# Mutating a minibinder against a bacterial DNA-binding transcriptional regulator

The target, a bacterial DNA-binding transcriptional regulator: MSVRLKTRFASNESFSPRNEKEKALVRAFLKLKNEKEVANFVRDLMTLPEIEEFANRLEIAILLLEGGSYQRIAKKIGVSTTTVTRVAHWLYKGCGGYQKVLKG

The starting minibinder, 66 residues long: MTIEEKLTLKAYEFAESKGIHPLIVDVAIEDGGISEDNFDEVLDSVESLYEFFKGDENFQDLIANQ

Predicted complex (target, then binder):
């Protein structure tokens, strides 16, 4: 059979949690009902540097939707062009997560 | 050299042989690393990322200065 394994960057496919621990993580977010509860869980779960990193990725996605160049965004945020390029790929060809949260 | 370093060099050689800019390899490896278990998947990712980014003017402008 010539069917190849899907790439790690599965275009336009939903993410399937790989094990029970990852599924539990996803389901934990479903229990949160408002901004305060989400902020508390984010703080409990992640270190402050991790929160900053993920917030930077969201800002990168915002700037990309506004038409920013990869190089200017990298310089403005203070991250590598690899990071900006990766966010761009996931924004346009990922699982739809960035698009969902940034719509509206 | 570690196995990961050897595999990374092989991924760069693969990209070079197909005219794919090395930044694409960096992106392909950043998420899940590189190992003997995932090497073929990494190469598939390099090709898939290249197909997406070759039509992206923003990316093409970026690599034109490198």
């Amino acid at each position: 059979m010539s069917v190849r394994l899907k790439t790690r960057f599965a275009s336009n496919e939903s993410f399937s949690p790989r094990n029970e621990k990852e599924k539990a993580l996803v389901r934990a977010f479903l229990k949160l009902k408002n901004e305060k509860e989400v902020a508390n869980f984010v703080r409990d779960l992640m270190t402050l540097p991790e929160i900053e990193e993920f917030a930077n990725r969201l800002e990168i996605a915002i700037l990309l939707l506004e038409g920013g160049s990869y190089q200017r965004i990298a310089k403005k945020i203070g991250v590598s062009t690899t990071t900006v390029t990766r966010v761009a790929h996931w924004l346009y060809k990922g699982c739809g997560g960035y698009q969902k949260v940034l719509k509206g | 050299m570690t196995i990961e370093e050897k595999l990374t060099l092989k991924a760069y050689e693969f990209a070079e042989s197909k005219g794919i800019h090395p930044l694409i390899v960096d992106v392909a490896i950043e998420d899940g690393g590189i190992s003997e278990d995932n090497f073929d998947e990494v190469l598939d990712s390099v090709e898939s990322l290249y197909e997406f980014f070759k039509g992206d003017e923003n990316f093409q402008d970026l690599i034109a200065n490198q």

The site centred on two helical stretches of the target, one carrying Y70 and Q71, the other T81, T82, T85, R86 and H89. Binder helix 2 lay against target T82, T85 and R86, helix 3 covered target H89, and helix 4 gathered around target Y70. All structures and binding changes described here were computed, and none was measured.

Each design was made from the best one so far, called the reference, and compared with it. Residues belong to the binder unless marked as the target's.

1. The first design changed F to Q at position 59 in helix 4, where the ring had rested against target Y70 and T85. It was predicted to bind far worse and was dropped. No reliable binding pose emerged, probably because a polar amide could not replace an aromatic ring wedged against tyrosine and threonine.

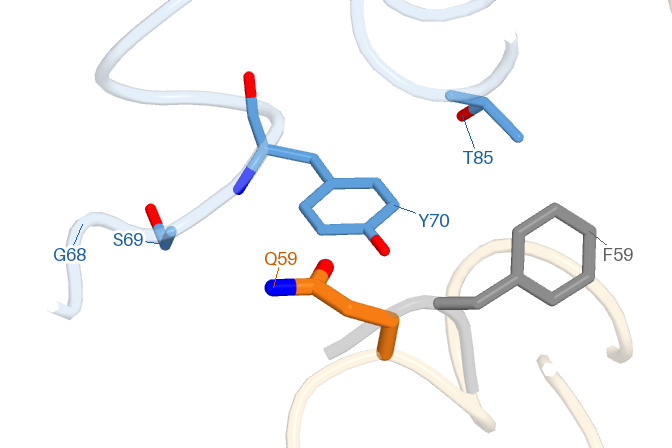
F to Q at position 59 near target Y70 and T85, with the old side chain gray, the new one orange and target residues blue. In every panel, a dashed line is a polar contact in that particular model; only those that persist from model to model count as bonds in the text.

2. Two mutations came together: E to Q at position 30, which touched target R86 from helix 2, and S to T at position 35, a loop residue without steady contact. Predicted affinity was far higher, and this became the reference. Q30 kept target R86, reached target T82 and hydrogen-bonded to target T83, while D26 and V27 also gained contact with target T82. A neutral amide may suit this threonine patch, although neither mutation was tested alone.

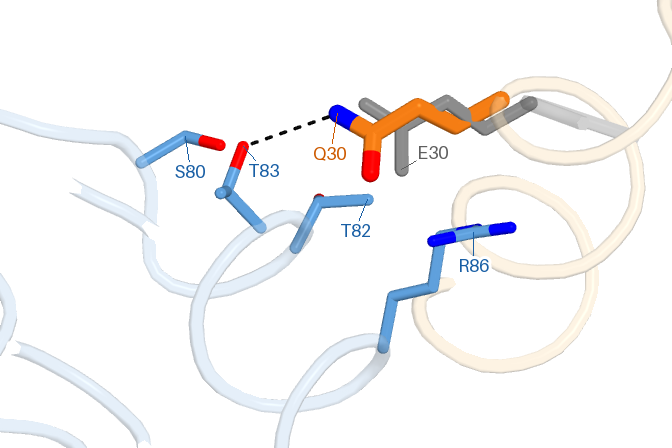
E to Q at position 30, with target T82, T83 and R86.

3. In helix 1, Y to K at position 12 replaced a residue with no lasting target contact. The design was predicted to bind far worse and was discarded. K12 made no steady contact either, but D26 and Q30 lost their packing against target T82, suggesting an indirect effect on helix 2.

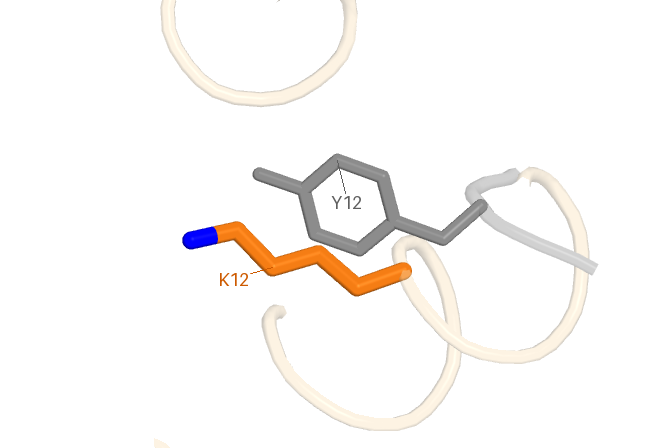
Y to K at position 12, with no target residue close enough to draw.

4. The mutation S to D at position 48 altered a helix 3 residue that grazed target T7. Predicted affinity was lower, so the reference stood. The aspartate only brushed target K93, and such marginal contacts did not explain the loss.

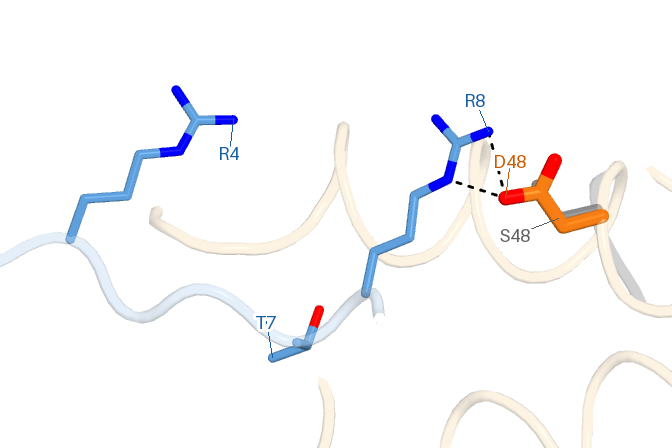
S to D at position 48, with target R4, T7 and R8.

5. This design combined Y to K at position 12, G to S at position 32, I to V at position 34 and S to D at position 48. Only S48 had reached the target, faintly, at T7. The combination was predicted to bind better, and all four mutations were carried forward. None made steady target contact, and F53 and N58 lost some contacts, so the interface did not explain the gain. Since K12 and D48 had each been unfavorable alone, S32 or V34 may have compensated within the binder.

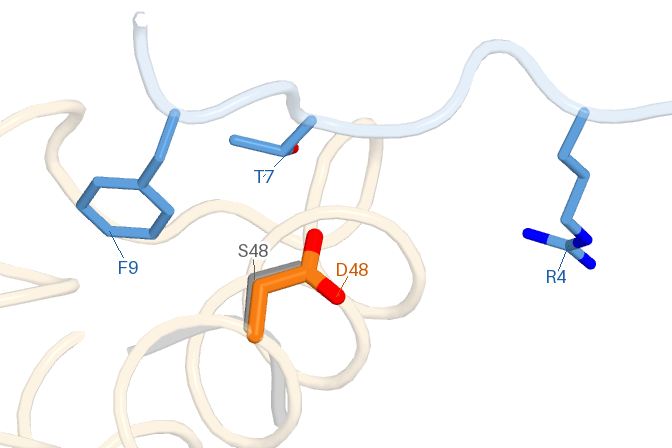
S to D at position 48, with target R4, T7 and F9.

6. Next came L to A at position 49, where the helix 3 leucine leaned on target H89. Predicted affinity was far lower, and leucine was retained. Alanine scarcely reached the histidine, and D31 lost its hydrogen bond to target W90. A methyl group was probably too short to cover the histidine ring.

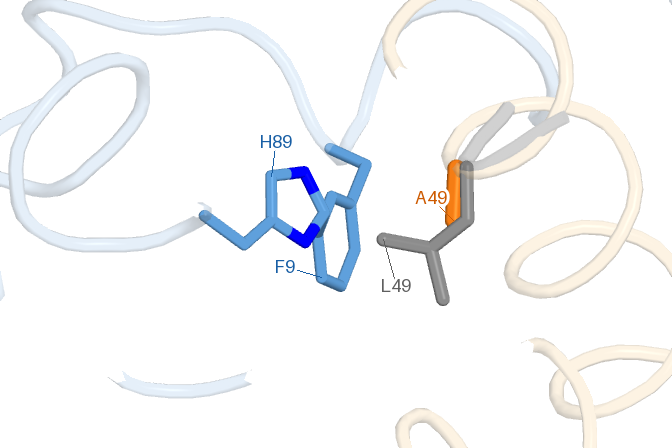
L to A at position 49, with target F9 and H89.

7. The mutations were V to A at position 27, D to H at position 31, E to D at position 41 and V to R at position 42. V27 had touched target T82, T85 and R86, while D31 formed a salt bridge with target R86 and a hydrogen bond with target W90. E41 met target L5, and V42 had no steady partner. Predicted to bind far worse, the design was dropped. It could not be placed with confidence, plausibly because helix 2 lost both nonpolar bulk and a paired charge.

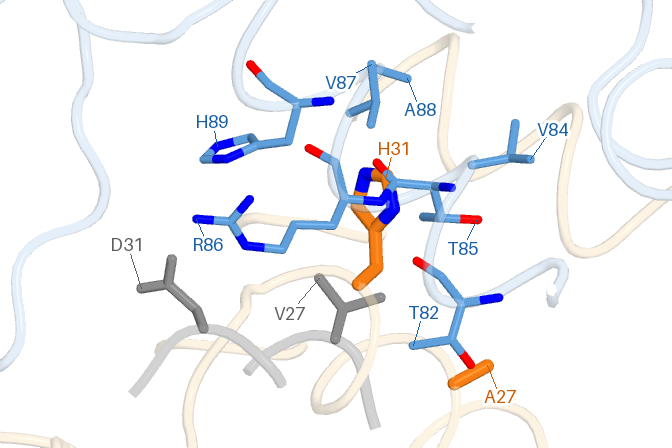
D to H at position 31 and V to A at position 27, laid onto the earlier pose near target T82, T85 and R86.

8. Q to E at position 30 was joined by S to E at position 45, L to I at position 49 and F to D at position 53. Q30 had contacted target T82, T83 and R86, and S45 skimmed target T7. L49 and F53 shared target H89, with F53 also on target T85. Predicted affinity was far lower, and nothing was kept. The pose was uncertain; putting a charge in place of the F53 ring was one likely cost.

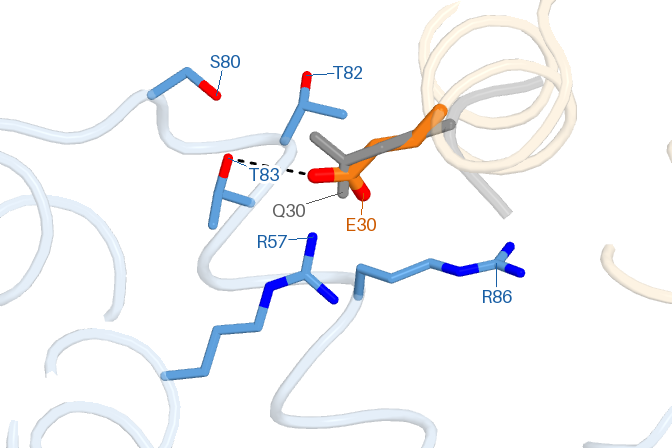
Q to E at position 30, with target T82, T83 and R86.

9. Another design carried L to E at position 9, Q to E at position 30, D to Y at position 40 and L to I at position 49. Only Q30, at target T82, T83 and R86, and L49, at target H89, had made steady contacts. It was predicted to bind far worse and was set aside. I49 still met target H89, but E30 kept only target R86, and D26 and V27 left target T82. A looser helix 2 may have contributed.

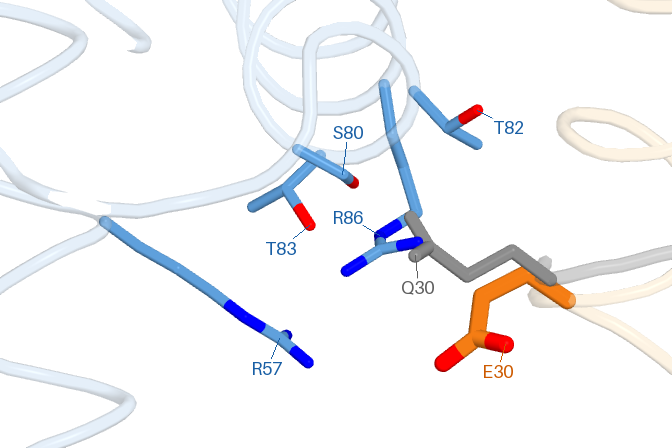
Q to E at position 30, beside target S80, T82, T83 and R86.

10. The changes were D to N at position 26, Q to E at position 30, G to D at position 55 and D to N at position 56. D26 and Q30 had shared target T82, loop residue D56 hydrogen-bonded to target Y70, and G55 had no stable partner. Predicted affinity was far lower, leaving the reference unchanged. N26 and E30 preserved the earlier contacts, including the bond from position 30 to target T83, whereas N56 only grazed target Y70. That lost hydrogen bond or the rearranged charges could have been responsible.

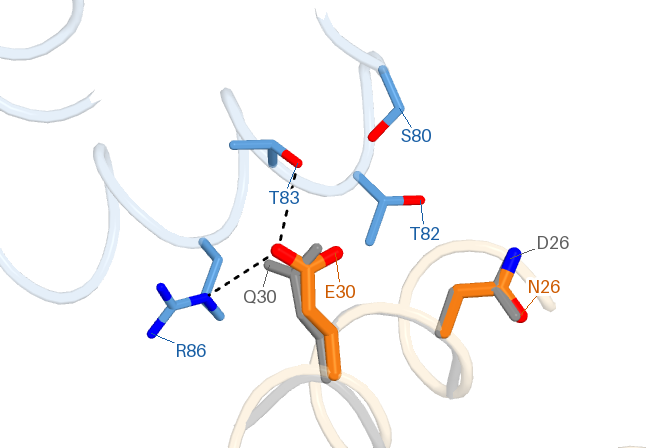
Q to E at position 30 and D to N at position 26, with target T82, T83 and R86.

11. This design brought together L to P at position 23, D to H at position 40, L to M at position 49 and F to L at position 52. L23 had rested on target T82, L49 on target H89, and F52 on target H89 and K93; D40 lacked steady contact. It was predicted to bind far worse and was discarded. No dependable pose was found. Proline may have distorted helix 2, and the packing around target H89 may also have suffered.

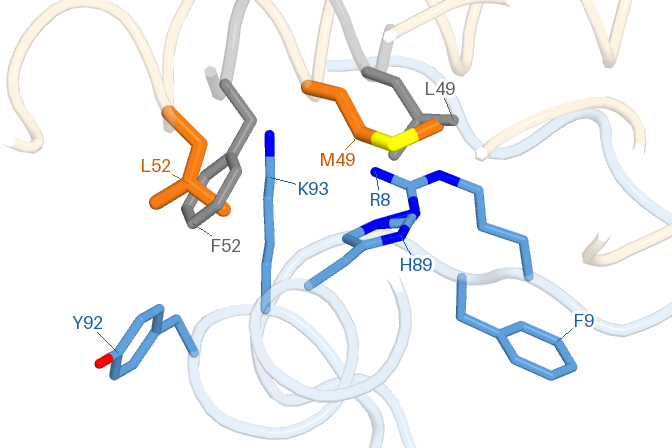
F to L at position 52 and L to M at position 49, with target H89, Y92 and K93.

12. D to Q at position 31 came with V to S at position 42, S to L at position 45 and F to T at position 52. D31 had held target R86 and W90, and F52 target H89 and K93, while the others made little or no contact. Predicted affinity was far lower, and the reference stayed. In a shifted pose, Q31 bonded to target W90 but lacked the salt bridge, and T52 missed target H89. Either loss could have mattered.

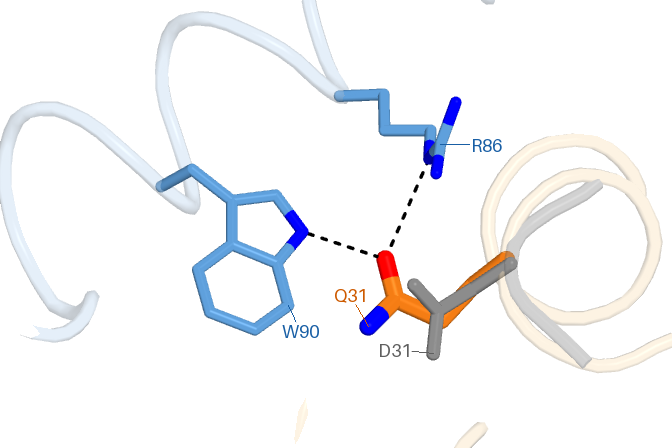
D to Q at position 31 near target R86 and W90, with the old binder laid onto the new pose.

13. Pairing D to Q at position 31 with L to S at position 49 altered the partner of target R86 and W90 and a partner of target H89. The pair was predicted to bind far worse and was dropped. Q31 lay against target R86 without a salt bridge, and the small, polar S49 hardly reached target H89. New hydrogen bonds from Q30 and N58 apparently could not compensate.

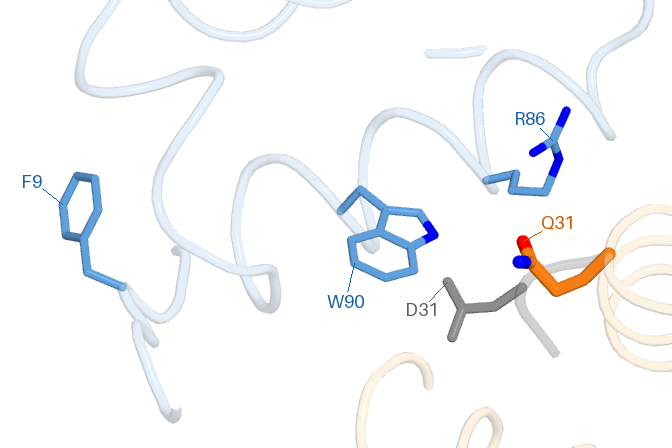
D to Q at position 31, with target F9, R86 and W90.

14. A single mutation, D to M at position 31, replaced the carboxylate that linked target R86 and W90. Predicted affinity was far lower, so aspartate remained. The pose moved, and methionine touched both residues without the salt bridge or hydrogen bond. This suggested that the position needed charge and polar bonding more than nonpolar contact.

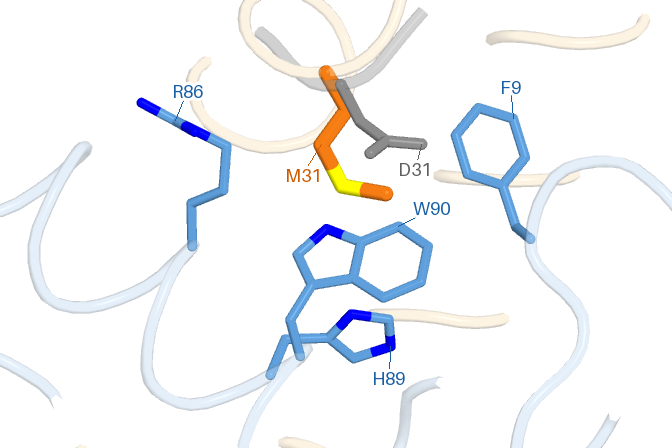
D to M at position 31, with target R86, H89 and W90.

15. In helix 4, L to G at position 62 removed a side chain nestled among target Y70, Q71 and T81. The design was predicted to bind far worse and was not kept. The binder shifted, with glycine only skimming target Q71. Glycine probably left a gap and may also have destabilized the helix.

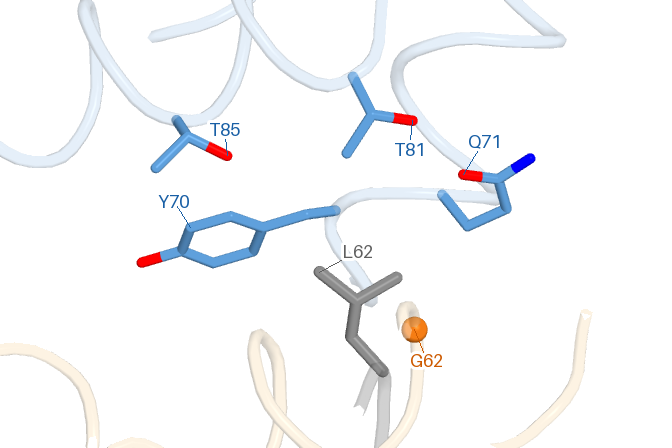
L to G at position 62, with target Y70, Q71 and T81.

16. The mutation E to I at position 47 changed a helix 3 residue with no persistent target contact. Predicted affinity was higher, and the design became the reference. Isoleucine made no steady contact either, but the pose adjusted: F53 regained target Y70, and N58 regained target S69 and its hydrogen bond to the backbone of target G68. The benefit was probably indirect, through the seating of helices 3 and 4.

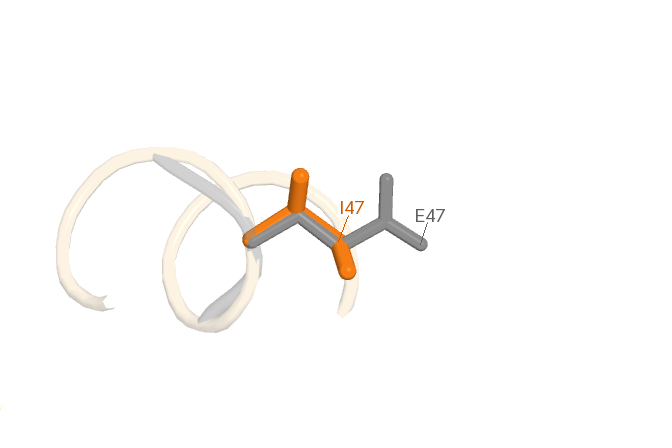
E to I at position 47, with the old binder laid onto the new pose and no target residue near enough to draw.

17. The mutations were V to S at position 27, Q to H at position 30, D to E at position 31 and N to I at position 58. The first three residues had together engaged target T82, T83, T85, R86 and W90, while N58 hydrogen-bonded to the backbone of target G68 and Y70. Predicted affinity was far lower, and the reference held. No trustworthy pose resulted. An isoleucine side chain cannot hydrogen-bond, but the helix 2 changes could equally have contributed.

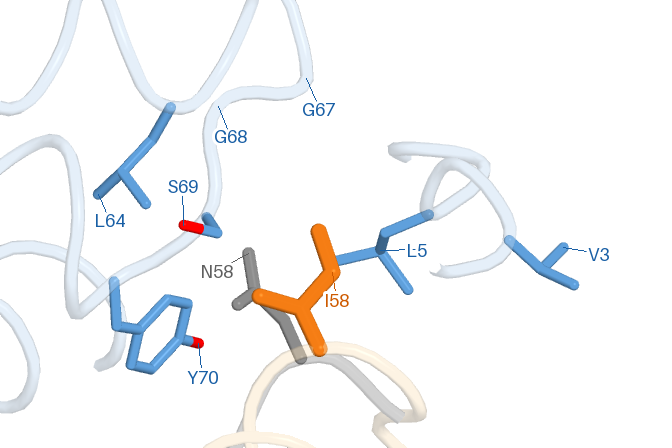
N to I at position 58, with target G68, S69 and Y70.

18. L to F at position 62 enlarged the residue that sat against target Y70, Q71 and T81. This design was predicted to bind far worse, and leucine stayed. Phenylalanine reached the same partners, but D31 lost its bond to target W90, F53 left target Y70 and N58 left target S69. Taken with the glycine result, this suggested a space fitted to leucine.

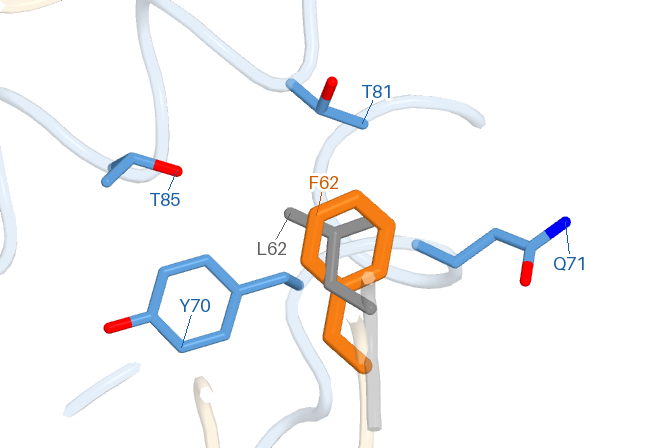
L to F at position 62, with target Y70, Q71 and T81.

19. This design combined L to E at position 23, Q to H at position 30, N to V at position 58 and N to R at position 65. L23 had touched target T82, Q30 bonded to target T83, N58 held the backbone of target G68 and Y70, and N65 brushed target Q71. Predicted affinity was far lower, and none was adopted. The binder had no convincing placement, perhaps because it lost hydrogen bonds and gained a charge at a packing position.

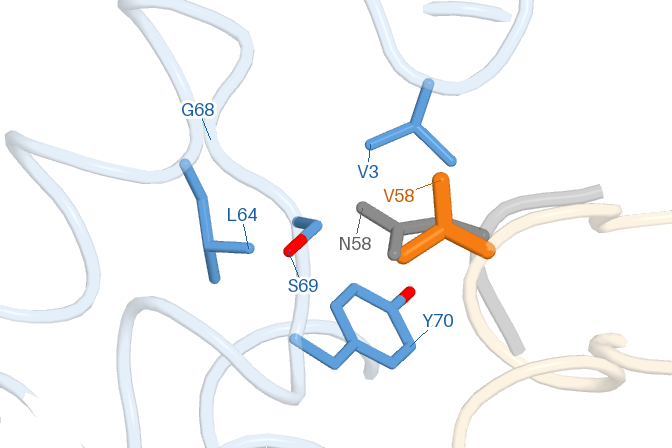
N to V at position 58, laid onto the earlier pose near target G68, S69 and Y70.

The best design overall was design 16: MTIEEKLTLKAKEFAESKGIHPLIVDVAIQDSGVTEDNFDEVLDSVIDLYEFFKGDENFQDLIANQ

It was predicted to bind far better than the start and carried K12, Q30, S32, V34, T35, I47 and D48. Its modelled interface was confident, and of these residues only Q30 steadily contacted the target.

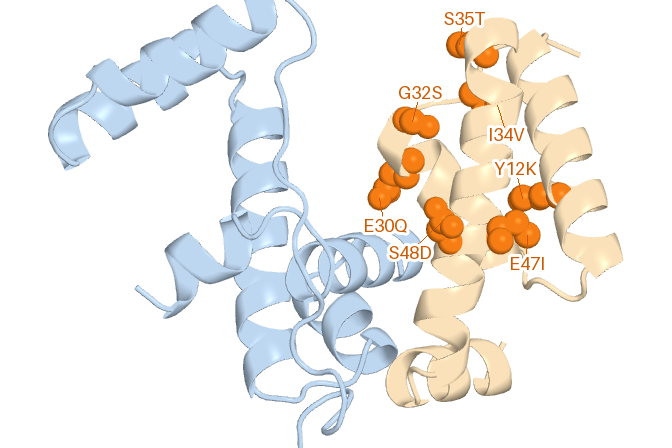
The final complex, with the target pale blue, the binder pale orange and the side chains that differ from the start as orange spheres.

On helix 2, the predictions favored aspartate at position 31 to pair with target R86 and hydrogen-bond to target W90. They also favored designs with glutamine at position 30 beside target T83 and nonpolar L23 and V27 against the target's threonines, although none of these three was tested alone. On helix 3, they favored large hydrophobic side chains, L49, F52 and F53, around target H89. Near target Y70, they favored aromatic F59, leucine at position 62 and hydrogen bonds from D56 and N58. Among these positions, single mutations gave the clearest evidence at 31, 49, 59 and 62.

The changes to avoid, by these predictions, were removing the charge at position 31, making the packing residues small or polar, and enlarging position 62. Positions outside the interface were worth exploring, but they moved predicted affinity in both directions and needed to be judged in combination.